# A nanobody against a bacterial BolA family regulator

The starting design is a nanobody that lies across a helical face and an adjoining strand of its target, a bacterial BolA family transcriptional regulator. All structures and effects described here are computed predictions, and real binding may differ.

Target: MSVTDTLTQKLREAFTPESLDVIDESNLHEGHAGHSGRSETHFRVHIVSPAFAGKSRIERHRMVNDLLAAELKGGVHALAIKAKAPGEA

Starting nanobody: EVQLVESGGGVVQPGGSLRLSCAASGFTVSKRLMSWVRQAPGKGPEWVSWIDTGDGEIFYADSVKGRFTISRDNSKNTLYLQMNSLRPEDTALYYCATDDDDVIWVGSSSQGTLVTVSS

Folding the sequences together gives this model.
């Protein structure tokens, strides 16, 4: 199972999102510090979920980072996350 | 262009103190969610503190609560991390991070500043 599939599955199971995009952006960051030469190291995530309703930006940051801790410890070097409640986007 | 430059790291004995600085350019630190992240060798990144916009929320990880203080100086467009009662497990590369408006960015856009706590 790819890292993209793993991220997607975890986010769907944890947050039951109304919309979810997980985009591998590793090729845009080739040659940057910390790039390992492997694919699936840099991701952009757009997620809209009722789980974020009433949550501060810090709370949303922590919720996503806690869920994805293993991936961030492993091969995922950078993650850009747009986490919204329904009606905010 | 957004740039973040960390400084203030060094070698310090257990129980010692350091103040880290993160000089920002290309944006106003008070208008973005700012954070301090550390990464020890062979470990994943750990977010140790956040400070939100304006007079917004401040948060500390349990591992540093009571010992570390995040602050900013808007006149210098600079974020700070005051680290007291340092322990060997605080040894890590420290870097600051910012999100862009409503995007939470995780990862380093800078080289960071190394803190080594050792006797």
């Amino acid at each position: 199972m790819s890292v993209t599939d793993t991220l997607t599955q975890k986010l769907r199971e944890a947050f039951t999102p109304e919309s979810l995009d997980v985009i591998d952006e590793s090729n845009l960051h080739e040659g940057h510090a910390g790039h390992s030469g492997r694919s699936e190291t840099h991701f952009r995530v757009h997620i809209v979920s009722p789980a974020f309703a009433g949550k501060s930006r810090i709370e949303r940051h922590r919720m996503v980072n806690d869920l994805l801790a293993a991936e961030l410890k492993g091969g995922v070097h950078a993650l850009a996350i747009k986490a919204k409640a329904p009606g905010e986007a | 262009e957004v740039q973040l430059v960390e400084s203030g790291g060094g070698v310090v004995q257990p129980g010692g103190s350091l103040r880290l600085s993160c000089a920002a350019s290309g944006f106003t630190v008070s208008k973005r969610l700012m954070s301090w992240v550390r990464q020890a060798p062979g470990k994943g990144p750990e977010w140790v503190s956040w400070i939100d916009t304006g007079d917004g929320e401040i948060f500390y990880a349990d591992s540093v609560k009571g010992r570390f203080t995040i602050s900013r100086d808007n006149s210098k467009n600079t974020l700070y991390l005051q680290m007291n009662s340092l322990r060997p497990e605080d040894t890590a590369l420290y870097y600051c991070a910012t999100d862009d408006d409503d995007v939470i960015w995780v990862g380093s856009s800078s080289q960071g500043t190394l803190v080594t706590v050792s006797s």

Residues are numbered sequentially along each chain, not by an antibody scheme. On the helical face, binder L33, W50 and F59 gather around target I58, while binder P45 and W47 rest against target L72. Binder D99 forms a salt bridge with target R57. The third binding loop, CDR3, follows the strand, where its I104 and V106 make backbone hydrogen bonds with target I81 and L79.

## Round 1: V103T + V106F

In CDR3, V103 touches target A80 and K82, and V106 touches target L72 and L79. The swaps leave predicted binding about the same, so the starting design remains the current lead. T103 keeps the A80 contact. F106 meets target H77 and L79 but gives up L72 and the backbone bond, so the larger ring seems only to trade contacts.

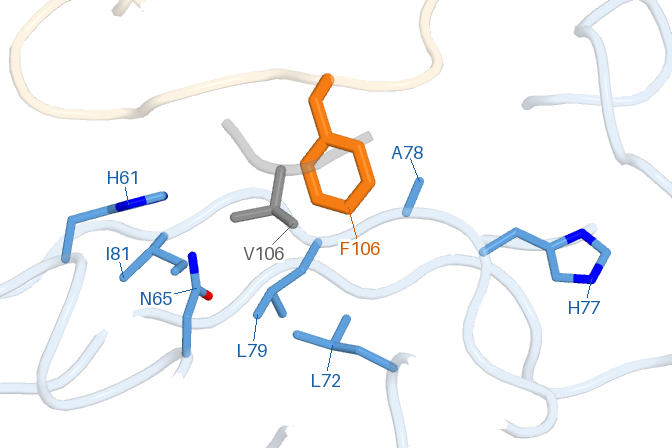
V106F, with the old side chain gray, the new one orange, and target residues including L72, H77 and L79 blue. Throughout, dashed lines are the polar contacts of just the one model drawn; the text follows the consensus of the predictions, so the two can differ.

## Round 2: F59E + D99Y + D102W + I104L

Binder F59 lies against target I58 and R62, D99 and D102 pair with target R57 and K84, and I104 touches target H61 and I81. Predicted binding is essentially unchanged, and the swaps are dropped. E59 gains a salt bridge to R62, Y99 reaches H61, and W102 covers target R44, A80 and K82. These gains may offset the lost aspartate pairings and the failure of L104 to hold a contact.

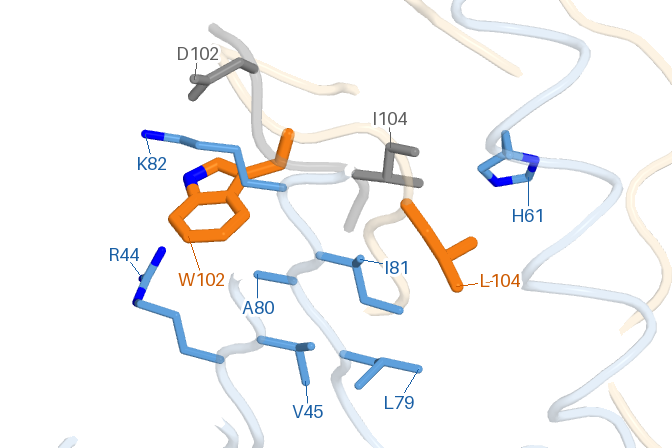
D102W + I104L near target R44, I81 and K82, with the old binder overlaid on the new pose.

## Round 3: D101L + V106N

Binder D101 bonds to target R57 through its backbone, while V106 pairs with the strand at target L79. This combination is predicted to leave binding much as it was, and it is not kept. Neither new residue holds a steady contact, and binder W50 leaves target H61. The contacts do not explain why these losses are tolerated.

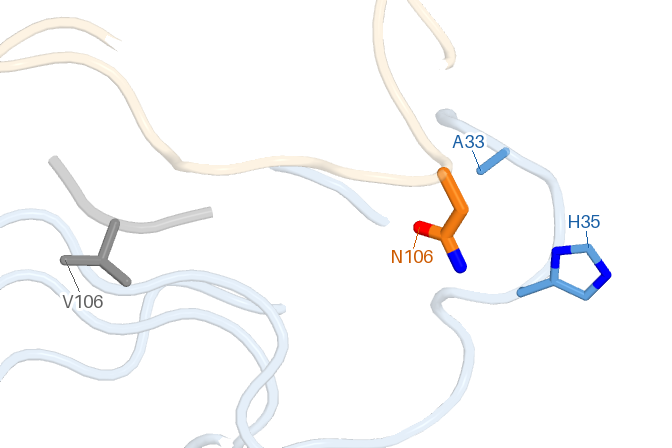
V106N near target A33 and H35, with the old binder overlaid on the new pose.

## Round 4: L33Q + D101R + V106L + G107Y

Binder L33 nestles among target R57, I58 and H61. In CDR3, D101 bonds to R57, V106 touches target L72 and L79, and G107 grazes target H77 and A78. Together the swaps are predicted to weaken binding greatly, and no reliable complex emerges. A polar glutamine in a packed site or an arginine near the positive R57 could be responsible, but neither is tested alone.

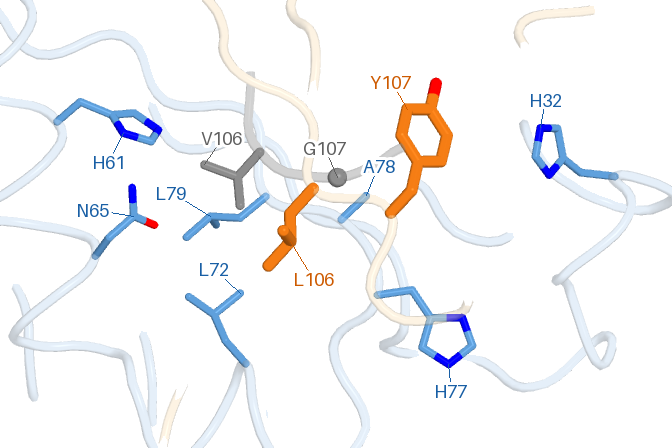
V106L + G107Y near target L72, H77, A78 and L79.

## Round 5: V103T + I104F + W105Y + G107D

Along the strand, binder V103 touches target A80 and K82, I104 meets H61 and I81, W105 covers A80, and G107 skims H77 and A78. The set is predicted to strengthen binding and becomes the current lead.

F104 keeps the H61 contact and the backbone bond to I81, Y105 spans A78 and A80, and T103 stays on A80. D107 makes little contact, but neighbouring S108 now hydrogen-bonds to the backbone of target H77, and binder D102 gains a salt bridge to target R57. Longer pairing along the strand is a plausible reason, though no single swap can take the credit.

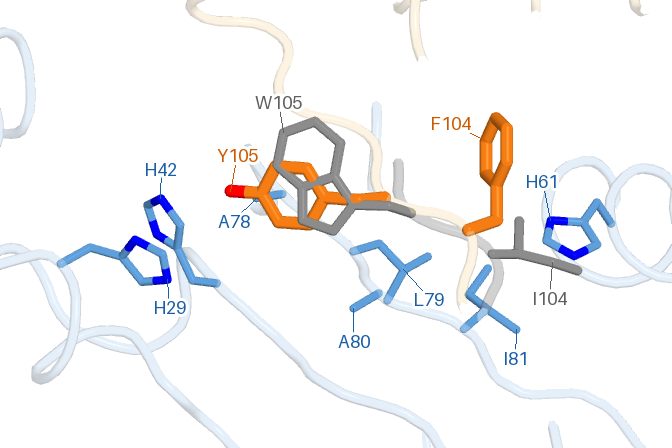
I104F + W105Y near target H61, A78, A80 and I81.

## Round 6: D52L

In the current lead, D52 of the second binding loop, CDR2, forms a salt bridge with target R57. Leucine here is predicted to weaken binding severely, leaving the nanobody without a dependable placement. Leucine is close to aspartate in size but cannot pair with arginine, which suggests that the carboxylate helps anchor this side of the interface.

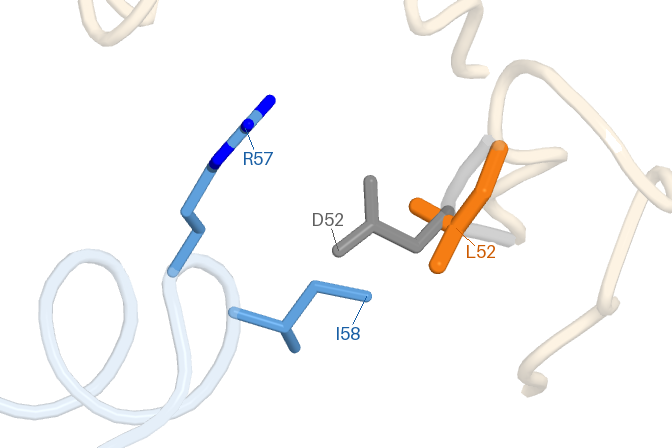
D52L beside target R57 and I58.

## Round 7: T53D + D99R + D107L + S108Y

Binder T53 brushes target R57, and D99 pairs with it. At the far end of CDR3, D107 lies lightly against target H77 and A78, while S108 bonds to the H77 backbone. A large weakening of binding is predicted, with no trustworthy pose. D99R probably turns attraction to R57 into repulsion, and tyrosine may not fit where serine did, but their effects cannot be separated.

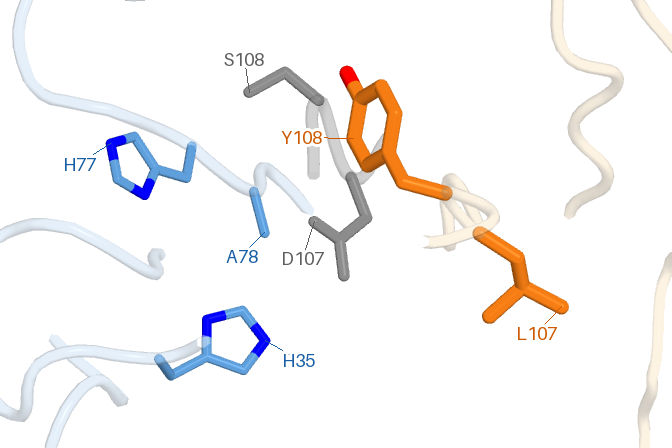
D107L + S108Y near target H77 and A78, with the variant overlaid on the earlier pose.

## Round 8: K31R

K31, in the binder's first loop, has no lasting contact with the target. Arginine is predicted to strengthen binding, and the swap joins the current lead. R31 makes no steady contact either, but binder D101 gains a salt bridge and a backbone hydrogen bond to target K82. Since the swap preserves charge, the benefit may be indirect, perhaps through the way the loops settle.

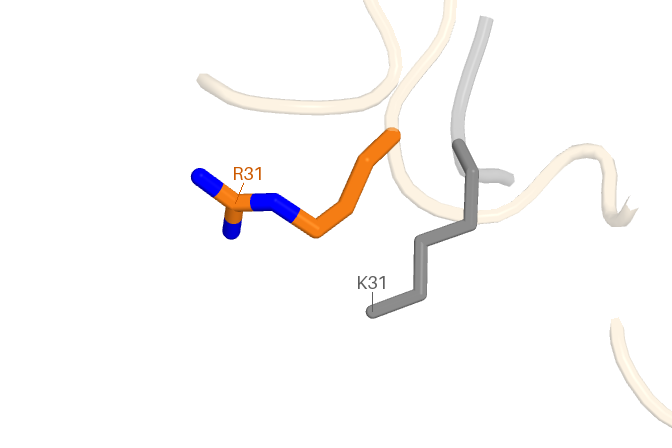
K31R, with no target residue close enough to be drawn.

## Round 9: L33E + D101Y + V106Q + D107W

Binder L33 sits against target R57, I58 and H61, D101 pairs with target K82, V106 bonds to target L79, and D107 now rests on target A78. These swaps are predicted to weaken binding sharply and are discarded. The complex is too uncertain to show new contacts. Burying a charge at position 33 is one possible cost, and losing the K82 pairing is another.

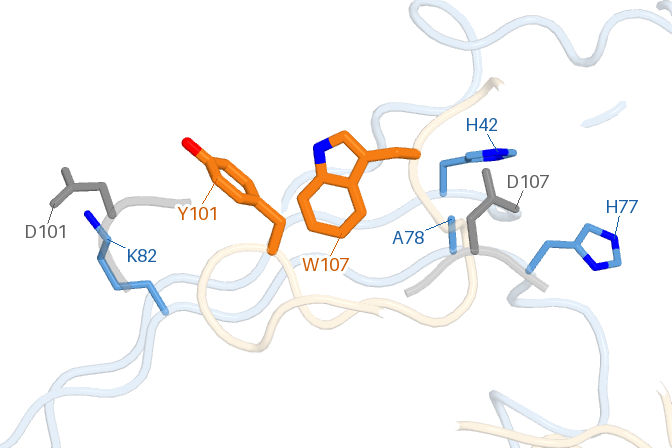
D101Y + D107W near target H77, A78 and K82, with the variant overlaid on the earlier pose.

## Round 10: D55S

Binder D55 lies in CDR2 and makes no consistent target contact. Serine is predicted to weaken binding greatly, so aspartate stays. S55 also holds no contact, while binder L33 loses target H61 and D101 loses its backbone bond to target K82. The aspartate may shape the loop or complement the target's positive charge from a distance, but the contacts leave this open.

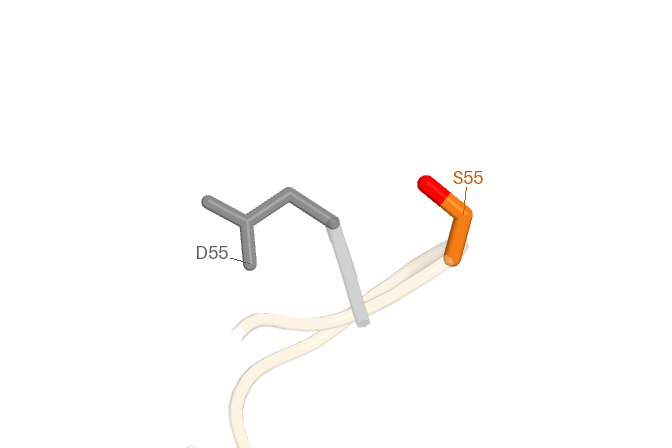
D55S, with the old binder overlaid on the new pose and no target residue near enough to show.

## Round 11: V106I + D107G

Binder V106 holds target L79 through its backbone, and D107 leans on target A78. The pair is predicted to weaken binding substantially and is set aside. I106 keeps the backbone bond and packs against target H61, L72 and L79, but G107 scarcely reaches the target. Binder D101 and D102 also lose their links to target K82 and R57. Glycine may loosen this version of the loop, although the branched isoleucine could also shift it.

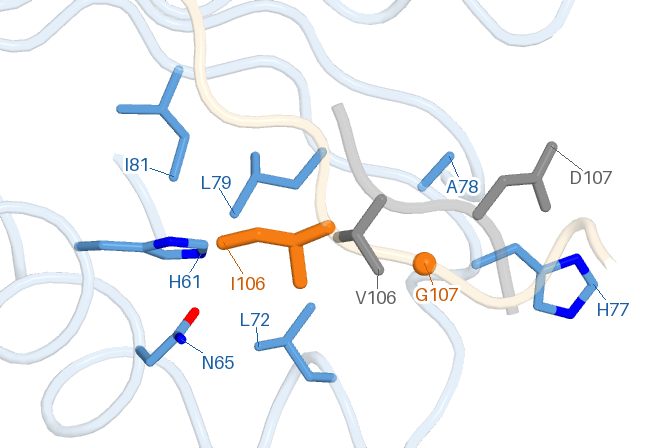
V106I + D107G near target H61, L72, A78 and L79.

## Round 12: D102E + F104V + Y105F + V106E

Binder D102 pairs with target R57 and K84, F104 and V106 bond to the target backbone at I81 and L79, and Y105 covers A80. The prediction is much weaker binding. The backbone bonds disappear, as do the salt bridges from binder positions 99 and 102. E106 ends up against target H29, close to the like charge of target E25. The loop seems to slip off the strand, possibly because glutamate suits the leucine patch poorly.

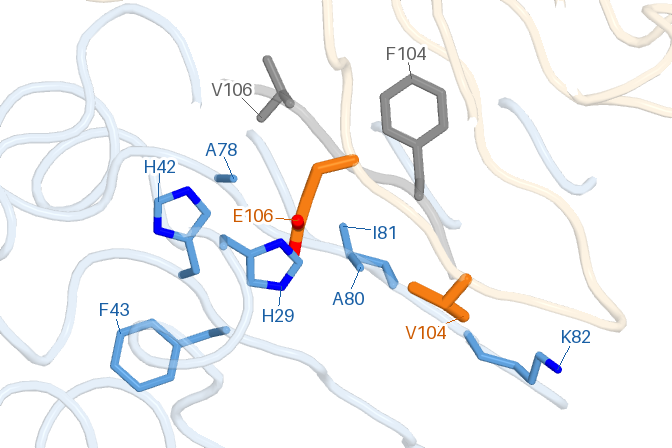
F104V + V106E near target H29, A80 and I81, with the old binder overlaid on the new pose.

## Round 13: L33E + Y105N

Binder L33 contacts target R57, I58 and H61, and Y105 lies over target A80. Binding is predicted to weaken greatly, and no credible arrangement is found. Glutamate might seem a natural partner for R57, but it offers I58 less nonpolar surface, and asparagine removes the ring over A80. Either loss could account for the result.

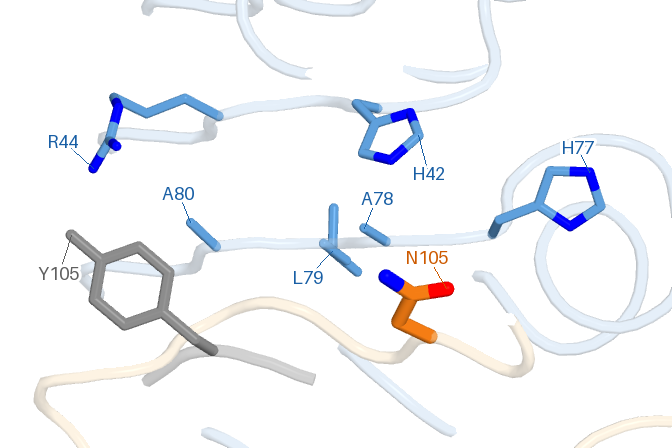
Y105N near target A78, L79 and A80, with the variant overlaid on the earlier pose.

## Round 14: D100Y + V106F

Binder D100 has no stable target contact, and V106 contributes its backbone bond to target L79. The swaps are predicted to strengthen binding greatly, and both pass into the current lead.

F106 keeps that bond while packing against target L72 and A78, and binder T103 reaches target I81. Y100 finds no steady partner. The D101 links to target K82 and the D102 bridge to target R57 are lost, so they appear dispensable here. Unlike in round 1, phenylalanine adds packing without breaking the strand pairing, perhaps because the surrounding loop has changed. An indirect contribution from Y100 is also possible.

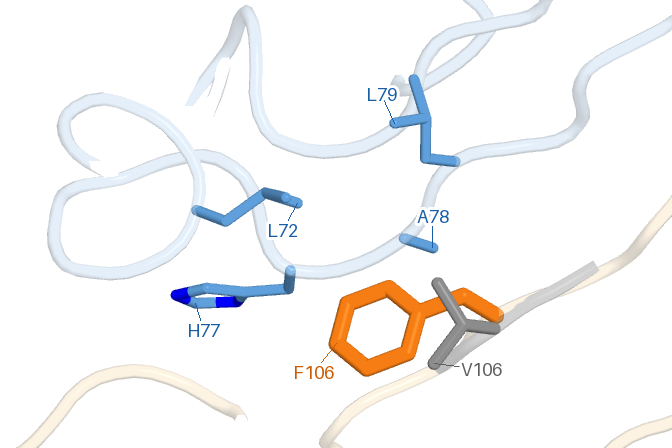
V106F beside target L72, H77, A78 and L79.

## Round 15: I51F + T103K + F106M + S108Q

Binder I51 grazes target I58, T103 touches target A80 and I81, and F106 and S108 bond to the target backbone at L79 and H77. This set is predicted to weaken binding severely. K103 hardly engages, M106 and Q108 merely touch H77, and the backbone bonds to H77, L79 and I81 vanish. The long, flexible replacements may disturb the pairing, with lysine also poorly suited to the nearby target R44 and K82.

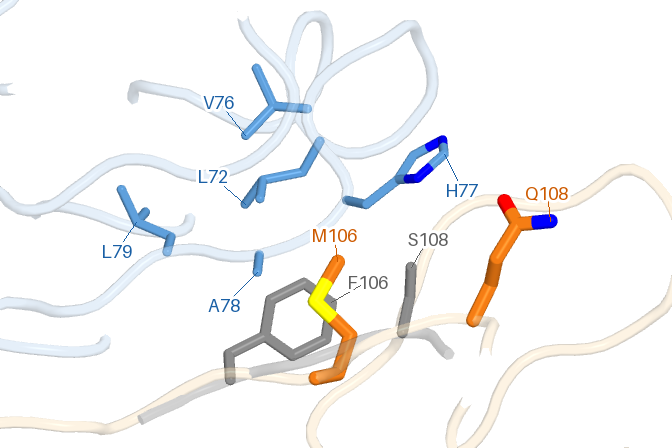
F106M + S108Q near target L72, H77 and L79.

## Round 16: D52T

Binder D52 still forms its salt bridge with target R57. With threonine, predicted binding weakens sharply, and the current lead stands. T52 only brushes target I58, while binder L33 loses target H61 and F106 loses target A78. Threonine and leucine both fare badly as single swaps, which suggests that this position needs the negative charge.

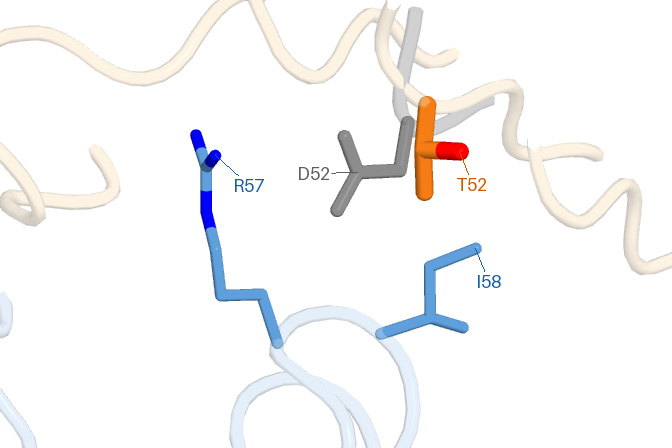
D52T beside target R57 and I58.

## Round 17: L33E + T103D

Binder L33 sits among target R57, I58 and H61, and T103 lies against target A80 and I81. The two acids are predicted to weaken binding greatly, and the complex cannot be placed reliably. Both put charge into packed sites, where shedding water is probably costly. Every variant that replaces L33 fares badly, although none changes it alone.

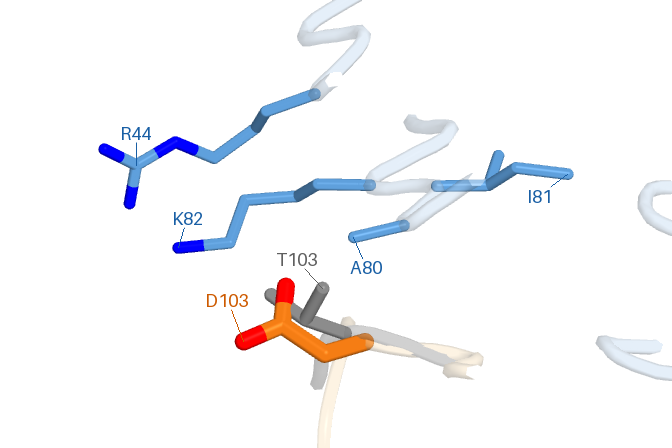
T103D near target R44, A80, I81 and K82.

## The final design and what the target wants

The best design comes from round 14 and carries K31R + D100Y + V103T + I104F + W105Y + V106F + G107D. It is predicted to bind far more strongly than the starting nanobody, with a confidently modelled interface.

Final nanobody: EVQLVESGGGVVQPGGSLRLSCAASGFTVSRRLMSWVRQAPGKGPEWVSWIDTGDGEIFYADSVKGRFTISRDNSKNTLYLQMNSLRPEDTALYYCATDYDDTFYFDSSSQGTLVTVSS

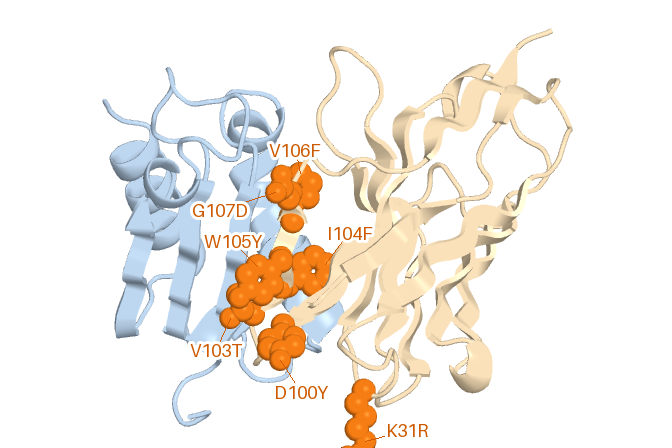
The final complex, with the target pale blue, the binder pale orange and side chains that differ from the start as orange spheres.

On the helical face, the predictions favor aspartates at binder positions 52 and 99 to meet target R57, with the clearest evidence for D52. Nonpolar L33, W50 and F59 surround target I58, while P45 and W47, which are never varied, cover target L72.

Along the strand, they favor a CDR3 whose positions 104, 106 and 108 pair with the backbone of target I81, L79 and H77. The best combination has a compact threonine at 103, aromatic rings at 104 through 106, aspartate at 107 and serine at 108. Binder R31 and D55 are also preferred despite lacking steady contacts.

The predictions argue against removing the charge at 52, placing polar residues at 33 or charged ones at 103 and 106, and making combined swaps that pull the loop off the strand.